# Substitutions in a nanobody directed at a TfoX/Sxy family protein

The starting design is a 113-residue nanobody (VHH) modelled against a largely helical site on a TfoX/Sxy family protein from Chloroflexota. All structures and binding effects described here are computed, and none has been measured. Residues are numbered sequentially along each chain, without an antibody numbering scheme.

Target sequence, possibly a single domain: MRGDLVKLRNIGAKSAAKLADIGVTSSSQLAEMGAVEAYRRLRSQRDVNIAMLWALQGALLDLPWYDLPPDIKQALLDELAEQPSAPDAQF

Starting nanobody: DVQLQASGGGSVQAGGSLRLSCVASQNIFKRYNGGWYRQVPGSQRERVALIFNRRTSYAGSVEGRFTISRDNAKNSIYLQMNNLKPEDSAVYYCRAYRGKSYWGQGTQVTVSS

Modelled complex:
């Protein structure tokens, strides 16, 4: 476990460990990366499914993952379907 | 320690418009989520609009009438409220998310029939 991630709603020790593997060890780092990009980096791992995306965004909005509003879920799916932002490709 | 200052509330007739503003003491809204909530006495604070990851989300009761926006140069988010109805009357709060939630003080919106 690292930092204050486990204090966020929806994030337990197991999820925090997975986030640490992609370089996210604090709630501020998760907020800066955003839920969709964090999920993209995590989804190649076993035991990571779409509920992780709900959990990450819910953590950032203080909403339960199992009750994330449908319009928020759709917005996340739309962003996920878009090409990821390259770090230096945009102005 | 982020401080949020909400303003722009007031009294209007049904069908009118108001624009709420929320100014942060730091540049928090550029990369972090923001939102507007409202509360009527005796009820839980309810989500009105969120801005996150360059996306927006609205409560169904306000969709098409309210617009959340962001101005990073002014460290601000706004809520443009059009076609106001008496049921929109509430205290409105802004919220920012950076590791934890930061709340502004409320601003009262009163819509008369």
């Amino acid at each position: 476990m690292r930092g204050d991630l486990v204090k966020l709603r929806n994030i337990g020790a197991k999820s925090a460990a997975k986030l640490a593997d992609i370089g996210v060890t604090s709630s501020s780092q998760l907020a800066e990366m955003g839920a969709v990009e964090a999920y993209r980096r995590l989804r190649s791992q076993r035991d990571v499914n779409i509920a992780m995306l709900w959990a990450l965004q819910g953590a950032l909005l203080d909403l339960p993952w199992y009750d994330l509003p449908p319009d928020i879920k759709q917005a996340l799916l739309d962003e996920l379907a878009e090409q990821p932002s390259a770090p230096d490709a945009q102005f | 320690d982020v401080q949020l200052q909400a303003s722009g509330g007031g009294s209007v007739q049904a069908g009118g418009s108001l624009r709420l503003s929320c100014v942060a003491s730091q540049n928090i809204f550029k990369r972090y989520n923001g939102g507007w909530y409202r509360q009527v006495p005796g009820s839980q604070r309810e989500r009105v609009a969120l801005i996150f990851n360059r996306r927006t989300s609205y409560a169904g009761s306000v969709e098409g009438r309210f617009t959340i926006s962001r101005d990073n140069a002014k460290n601000s988010i706004y809520l443009q409220m059009n076609n106001l109805k008496p049921e929109d009357s509430a205290v409105y709060y802004c919220r920012a998310y950076r590791g934890k939630s930061y709340w502004g003080q409320g601003t009262q919106v009163t819509v008369s029939s």

The nanobody's CDR2 lies across the target's helices. Phe52 packs against target Gln57, Ile72, Ala75 and Leu76, while Leu50 meets target Leu61. Asn53 hydrogen-bonds to target Gln57 and rests against Glu79, and Ser57 hydrogen-bonds to target Asp71 and rests against Ile72. Arg55 lies along target Ala75 and Glu79 to form a salt bridge with Glu82.

In CDR1, Tyr32 and Asn33 contact target Ala31 and Leu61, respectively. In CDR3, Arg95 forms a salt bridge with target Asp62, and Tyr97 packs against target Leu60.

Every substitution is made in the nanobody. Each mutant is built from, and compared with, the best design so far, called the parent.

## 1. Arg55Ala

Arg55Ala is predicted to leave binding about the same, so the starting design remains the parent. Shortening this CDR2 side chain removes the salt bridge to target Glu82 and the packing on Glu79, leaving only a light touch on Ala75. Meanwhile, Phe52 gains contact with target Leu61, and Arg95 hydrogen-bonds to that leucine's backbone. These gains may offset the loss.

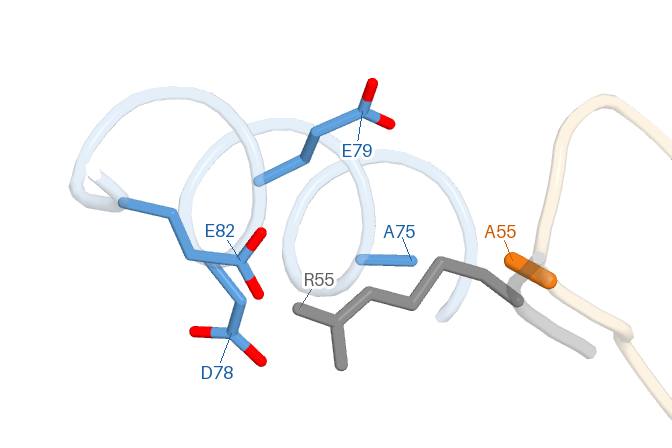
Arg55Ala beside target Ala75, Glu79 and Glu82, with the old side chain in gray, the new one in orange and target residues in blue. Here and below, any dashes link polar atoms that lie close in one sampled model; the text follows the consensus of the predictions, so the two can differ.

## 2. Arg98Asp

Arg98Asp is predicted to stabilize the complex, and this mutant becomes the parent. The CDR3 position is peripheral: arginine grazes target Ser28, and aspartate grazes target Ser27. Elsewhere, Phe52 exchanges target Ala75 for Leu61, Arg95 packs against target Asp62, and Arg55 loses its bridge to target Glu82. The aspartate's own contacts do not explain the gain, which may come from a shift in how the nanobody sits.

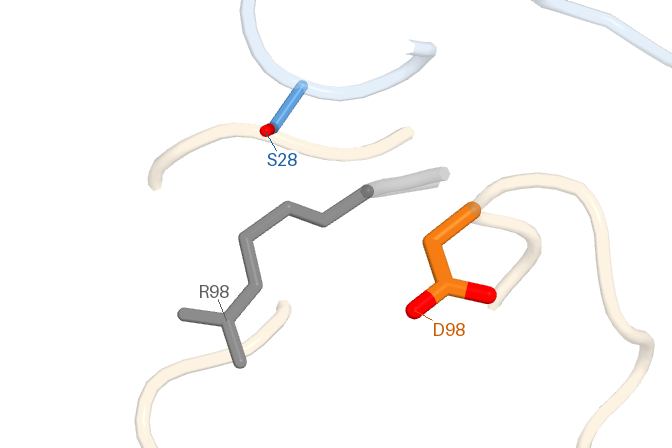
Arg98Asp near target Ser28.

## 3. Tyr32Trp/Gly99Met

Tyr32Trp/Gly99Met is predicted to impair binding severely and is discarded. In the parent, Tyr32 of CDR1 has no persistent target contact, and Gly99 of CDR3 only brushes target Leu8. The mutant cannot be placed reliably on the target. Both substitutions add bulk, and replacing glycine also restricts the backbone, but neither can be singled out as the cause.

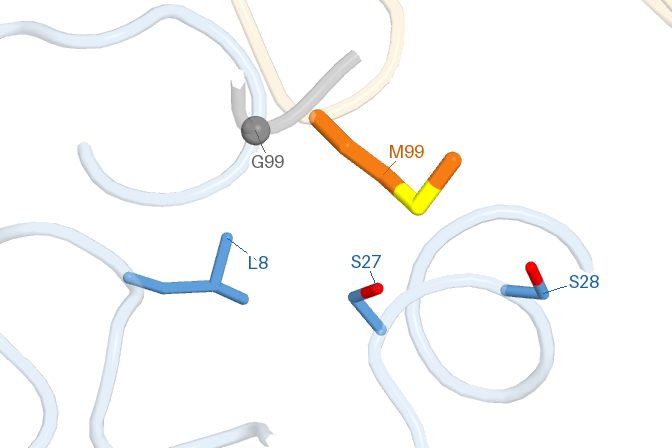
Gly99Met near target Leu8, Ser27 and Ser28.

## 4. Phe52Leu

For Phe52Leu the predicted effect is strongly negative, and the parent keeps its phenylalanine. The CDR2 ring packs against target Gln57, Leu61 and Ile72, whereas the leucine mutant has no dependable binding orientation. Leucine is also hydrophobic, but it is smaller and lacks a flat face, so it may fill this space less well, at least in these surroundings.

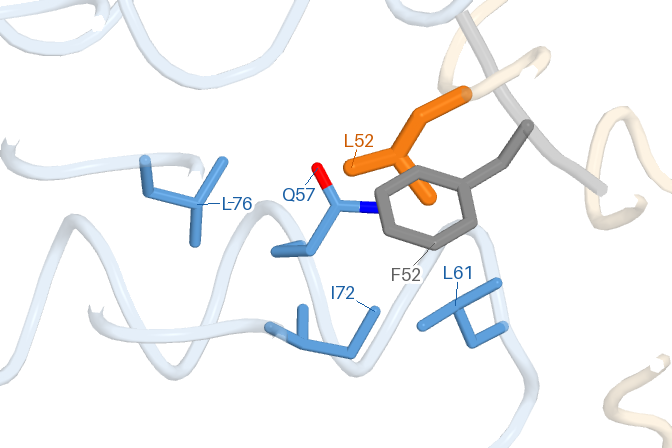
Phe52Leu among target Gln57, Leu61, Ile72 and Leu76.

## 5. Phe52Leu/Tyr97Phe

Phe52Leu/Tyr97Phe is predicted to bind about as well as the parent and is not adopted. Leu52 keeps only a faint contact with target Gln57. In CDR3, Tyr97 packs against target Leu60, Leu61 and Asp62, but Phe97 merely skims Leu60. Asn33 also loses its hydrogen bond to the backbone of target Leu60.

Comparison with mutant 4 suggests that Tyr97Phe compensates for Phe52Leu, although the sparser contacts do not show how. The cost of leucine at position 52 therefore seems to depend on context.

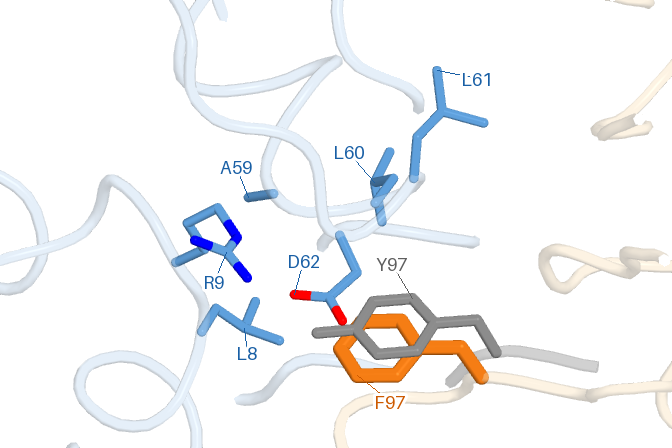
Tyr97Phe beside target Leu8, Leu60, Leu61 and Asp62.

## 6. Phe29Leu

Phe29Leu has a neutral predicted effect, and the parent is unchanged. Neither side chain at this CDR1 position makes lasting contact with the target, which probably explains why a smaller hydrophobic residue is tolerated.

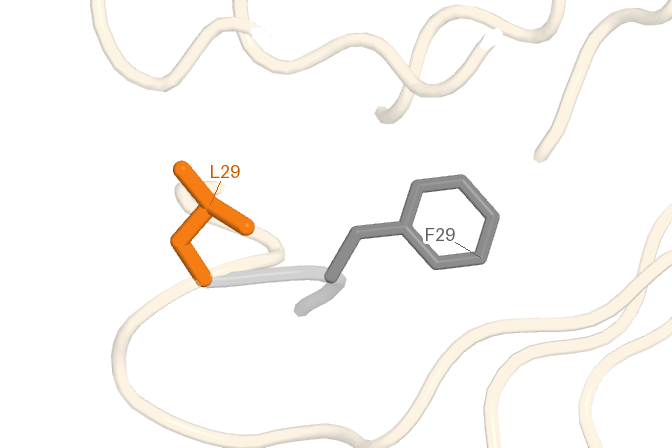
Phe29Leu, with no target residue close enough to be drawn.

## 7. Tyr97Asn

Tyr97Asn is predicted to destabilize the complex and is set aside. The ring's packing against target Leu60, Leu61 and Asp62 dwindles to glancing contacts with Leu60 and Asp62. Arg95 also stops packing on target Asp62, although Arg55 regains its bridge to target Glu82. A small polar amide is probably a poor replacement for an aromatic ring beside these leucines.

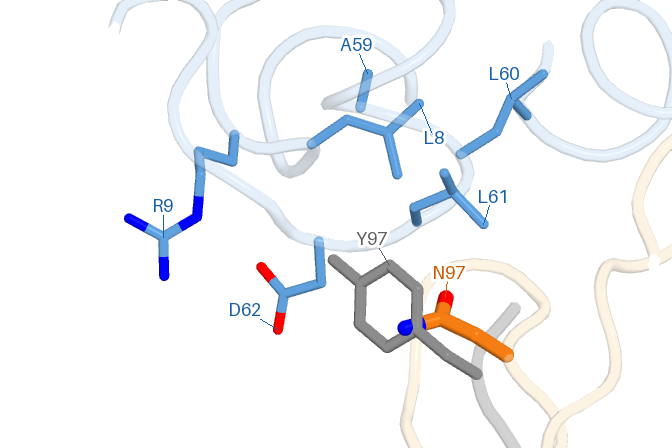
Tyr97Asn beside target Leu60, Leu61 and Asp62.

## 8. Asn33Asp

The Asn33Asp mutant is predicted to bind worse, so asparagine stays in CDR1. Both residues pack against target Leu61, but only asparagine hydrogen-bonds to the backbone of target Leu60. Aspartate has nearly the same shape, yet its side chain cannot donate a hydrogen bond to a carbonyl. Placing its charge against a leucine may be a further cost.

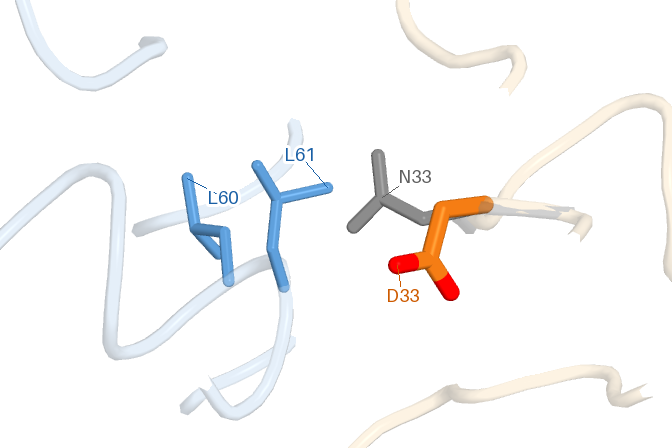
Asn33Asp next to target Leu60 and Leu61.

## 9. Leu50Val/Ser57His

The predicted effect of Leu50Val/Ser57His is negative, and neither CDR2 substitution is kept. The shorter Val50 scarcely reaches target Leu61, against which Leu50 packs. His57 preserves serine's hydrogen bond to target Asp71 and its contact with Ile72, and adds Pro69. Nanobody Arg47 also comes to rest on target Leu63. Either thinner packing at position 50 or extra bulk at 57 could outweigh these new contacts.

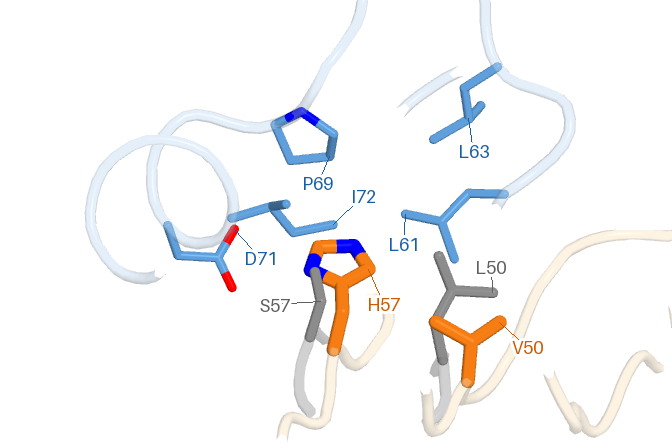
Leu50Val/Ser57His with target Leu61, Leu63, Pro69, Asp71 and Ile72.

## 10. Arg55Ala

Arg55Ala, now made alongside Asp98, is predicted to improve binding and gives a new parent. Here Arg55 packs on target Ala75 and forms a salt bridge with Glu79. Alanine only grazes Ala75, but the neighboring nanobody residue Arg54 takes over the bridge to target Glu79. Charge pairing thus survives with one less long, flexible side chain, which may account for the gain. A substitution that was neutral in mutant 1 can help in another background.

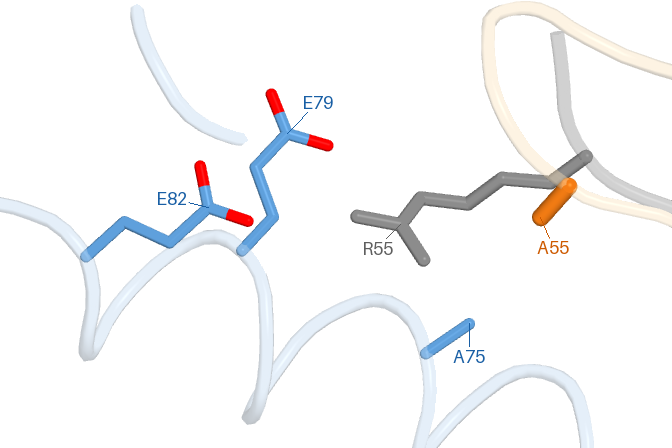
Arg55Ala beside target Ala75, Glu79 and Glu82.

## 11. Phe52Tyr

Phe52Tyr is predicted to destabilize the complex greatly and is rejected. The ring still contacts target Gln57 and Leu61, but leaves Ile72 for Leu60. Ser57 loses its hydrogen bond to target Asp71 and gains contact with Pro69. Asn33 switches its hydrogen bond from the backbone of target Leu60 to that of Leu61, and Tyr32 leaves target Ser28. The added hydroxyl seems hard to accommodate in this mostly nonpolar site, displacing the ring and disturbing its neighbors.

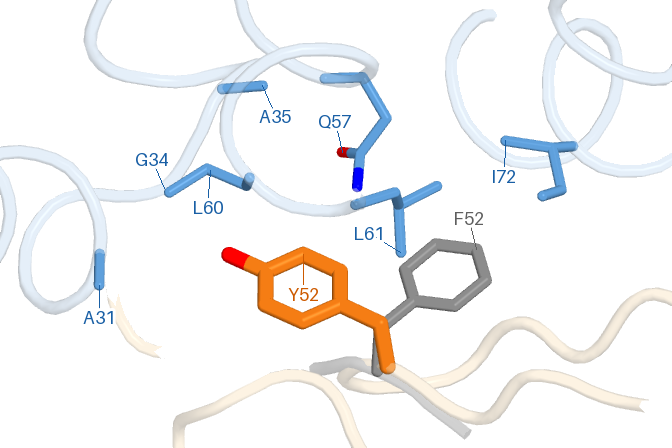
Phe52Tyr among target Gln57, Leu60, Leu61 and Ile72.

## 12. Tyr97Phe/Lys100Leu

Tyr97Phe/Lys100Leu is predicted to bind better, and both CDR3 substitutions pass into the new parent. Phe97 packs only against target Leu61, giving up tyrosine's contacts with Leu60 and Asp62. Lys100 has no consistent partner, whereas Leu100 lightly touches target Asp4, Lys7, Leu8 and Ser27. Phe52 recovers target Ala75, but the links from Tyr32 to target Ser28, Asn33 to target Leu60 and Arg54 to target Glu79 disappear.

A less polar CDR3 may suit the nearby target leucines, and removing lysine may ease repulsion from target Lys7. Neither substitution is tested alone, so the credit belongs to the pair.

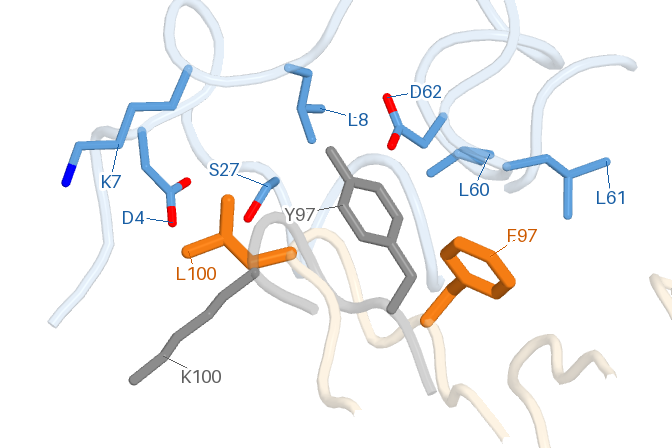
Tyr97Phe/Lys100Leu with target Asp4, Lys7, Leu8, Ser27, Leu60, Leu61 and Asp62.

## 13. Ser57Tyr

Ser57Tyr is predicted to impair binding greatly, and serine is retained. Tyrosine packs against target Pro69 and Ile72 but loses the hydrogen bond to Asp71. Asn53 moves its hydrogen bond from target Gln57 to Glu79, and Phe97 gains target Leu60. Together with the histidine in mutant 9, this suggests that position 57 suits a small polar residue better than a ring.

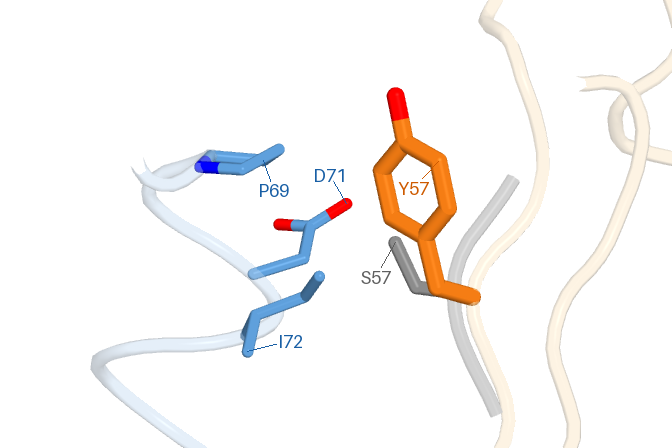
Ser57Tyr beside target Pro69, Asp71 and Ile72.

## 14. Asn53Ser/Arg95Tyr

With Asn53Ser/Arg95Tyr the predicted effect is strongly negative, so the parent stands. Ser53 in CDR2 loses asparagine's hydrogen bond to target Gln57 and finds no stable alternative. The uncharged Tyr95 in CDR3 cannot form arginine's salt bridge with target Asp62 and hardly touches it. Phe52 also leaves target Ala75, and Phe97 shifts from target Leu61 to Asp62. Both polar losses could matter, but this mutant cannot separate them.

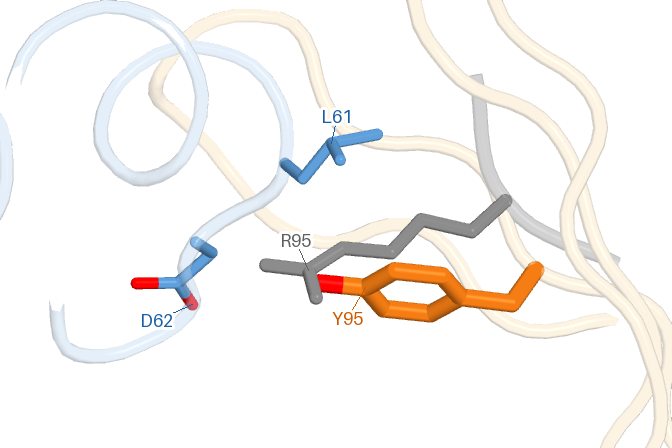
Arg95Tyr next to target Leu61 and Asp62.

## 15. Asn53Arg

Asn53Arg is predicted to bind worse and is not carried forward. The longer side chain hydrogen-bonds to the backbone of target Glu32 instead of to Gln57, and forms no salt bridge despite the nearby target glutamates. Asparagine's length and amide group appear better matched to target Gln57.

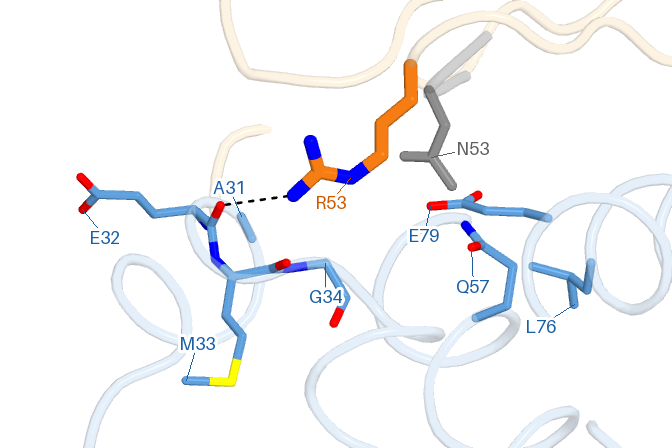
Asn53Arg among target Glu32, Gln57 and Glu79.

## 16. Asn33Pro

Asn33Pro is predicted to destabilize the complex severely and is dropped. Asn33 has no persistent contact in this parent, while proline packs against target Leu61. Ser57 also gains target Pro69, and Phe97 gains target Leu8 and Leu60. However, Phe52 loses target Ile72 and Ala75, and Asn53 loses its hydrogen bond to target Gln57. Proline's rigid backbone may reshape CDR1 and unseat CDR2, at a cost the new contacts do not repay.

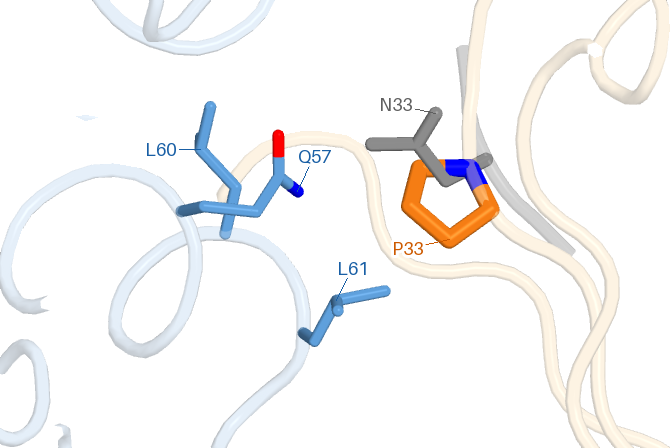
Asn33Pro near target Gln57, Leu60 and Leu61.

## 17. Phe29Leu

Phe29Leu is again predicted to make little difference to binding, and the parent is kept. Position 29 remains out of steady contact with the target. Asn53 gains a hydrogen bond to target Glu79 and Phe97 gains packing on target Leu60, with no evident net benefit.

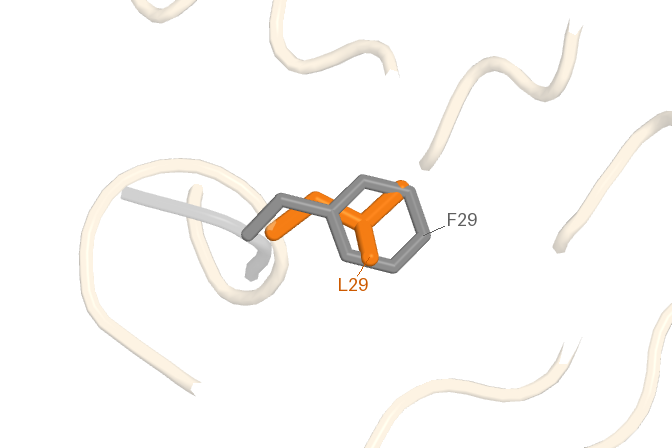
Phe29Leu, with no target residue within drawing range.

## 18. Arg95Ser

The Arg95Ser mutant is predicted to bind far worse, so arginine stays. Serine is short and uncharged, and loses both the packing and the salt bridge with target Asp62. A new hydrogen bond from Asn53 to target Glu79 does not compensate. This single substitution supports the inference, left open by mutant 14, that the Arg95 salt bridge anchors the interface.

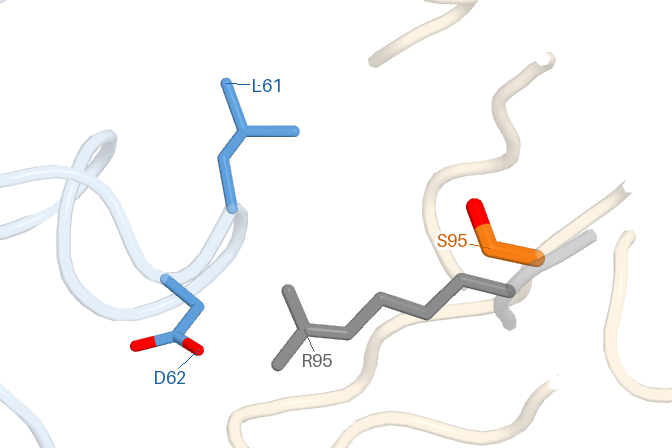
Arg95Ser next to target Leu61 and Asp62.

## The final design

The best design is mutant 12, which carries Arg55Ala/Tyr97Phe/Arg98Asp/Lys100Leu and is predicted to bind far better than the starting nanobody.

Final nanobody: DVQLQASGGGSVQAGGSLRLSCVASQNIFKRYNGGWYRQVPGSQRERVALIFNRATSYAGSVEGRFTISRDNAKNSIYLQMNNLKPEDSAVYYCRAFDGLSYWGQGTQVTVSS

Its interface is modelled with confidence. Phe52 packs against target Gln57, Leu61, Ile72 and Ala75, and Phe97 also meets target Leu61. Asn53 hydrogen-bonds to target Gln57. Ser57 rests on target Ile72 and, like the backbone of Tyr58, hydrogen-bonds to target Asp71. Arg31, Arg54 and Arg95 form salt bridges with target Glu32, Glu82 and Asp62, respectively.

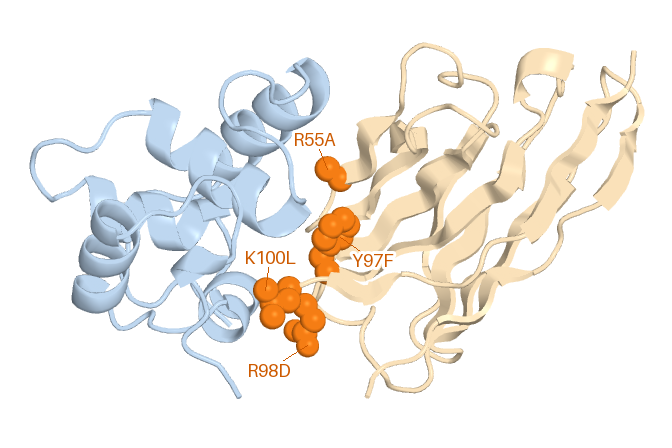
The final complex, with the target in pale blue, the nanobody in pale orange and side chains that differ from the start as orange spheres.

## What the target wants from a binder

The predictions favor nonpolar packing around target Leu61 and Ile72, bordered by well-matched polar groups. Phenylalanine is preferred at nanobody position 52, where tyrosine fares badly and leucine is tolerated only alongside Phe97. Position 97 favors an aromatic ring, with the best result coming from Phe97 paired with Leu100.

Around this center, the predictions favor Arg95 opposite target Asp62, Asn53 opposite target Gln57 and a small Ser57 opposite target Asp71. Positive charge is not useful everywhere: Asp98 is preferred to arginine, as is Ala55 once Asp98 is present. Position 29 accepts either phenylalanine or leucine.

The models argue against aspartate or proline at position 33, arginine at 53, tyrosine at 57, asparagine at 97 and loss of the arginine at 95. Tyr32Trp/Gly99Met and Leu50Val/Ser57His are disfavored as pairs. Above all, the predictions favor keeping the central contacts in place over adding new ones at their expense.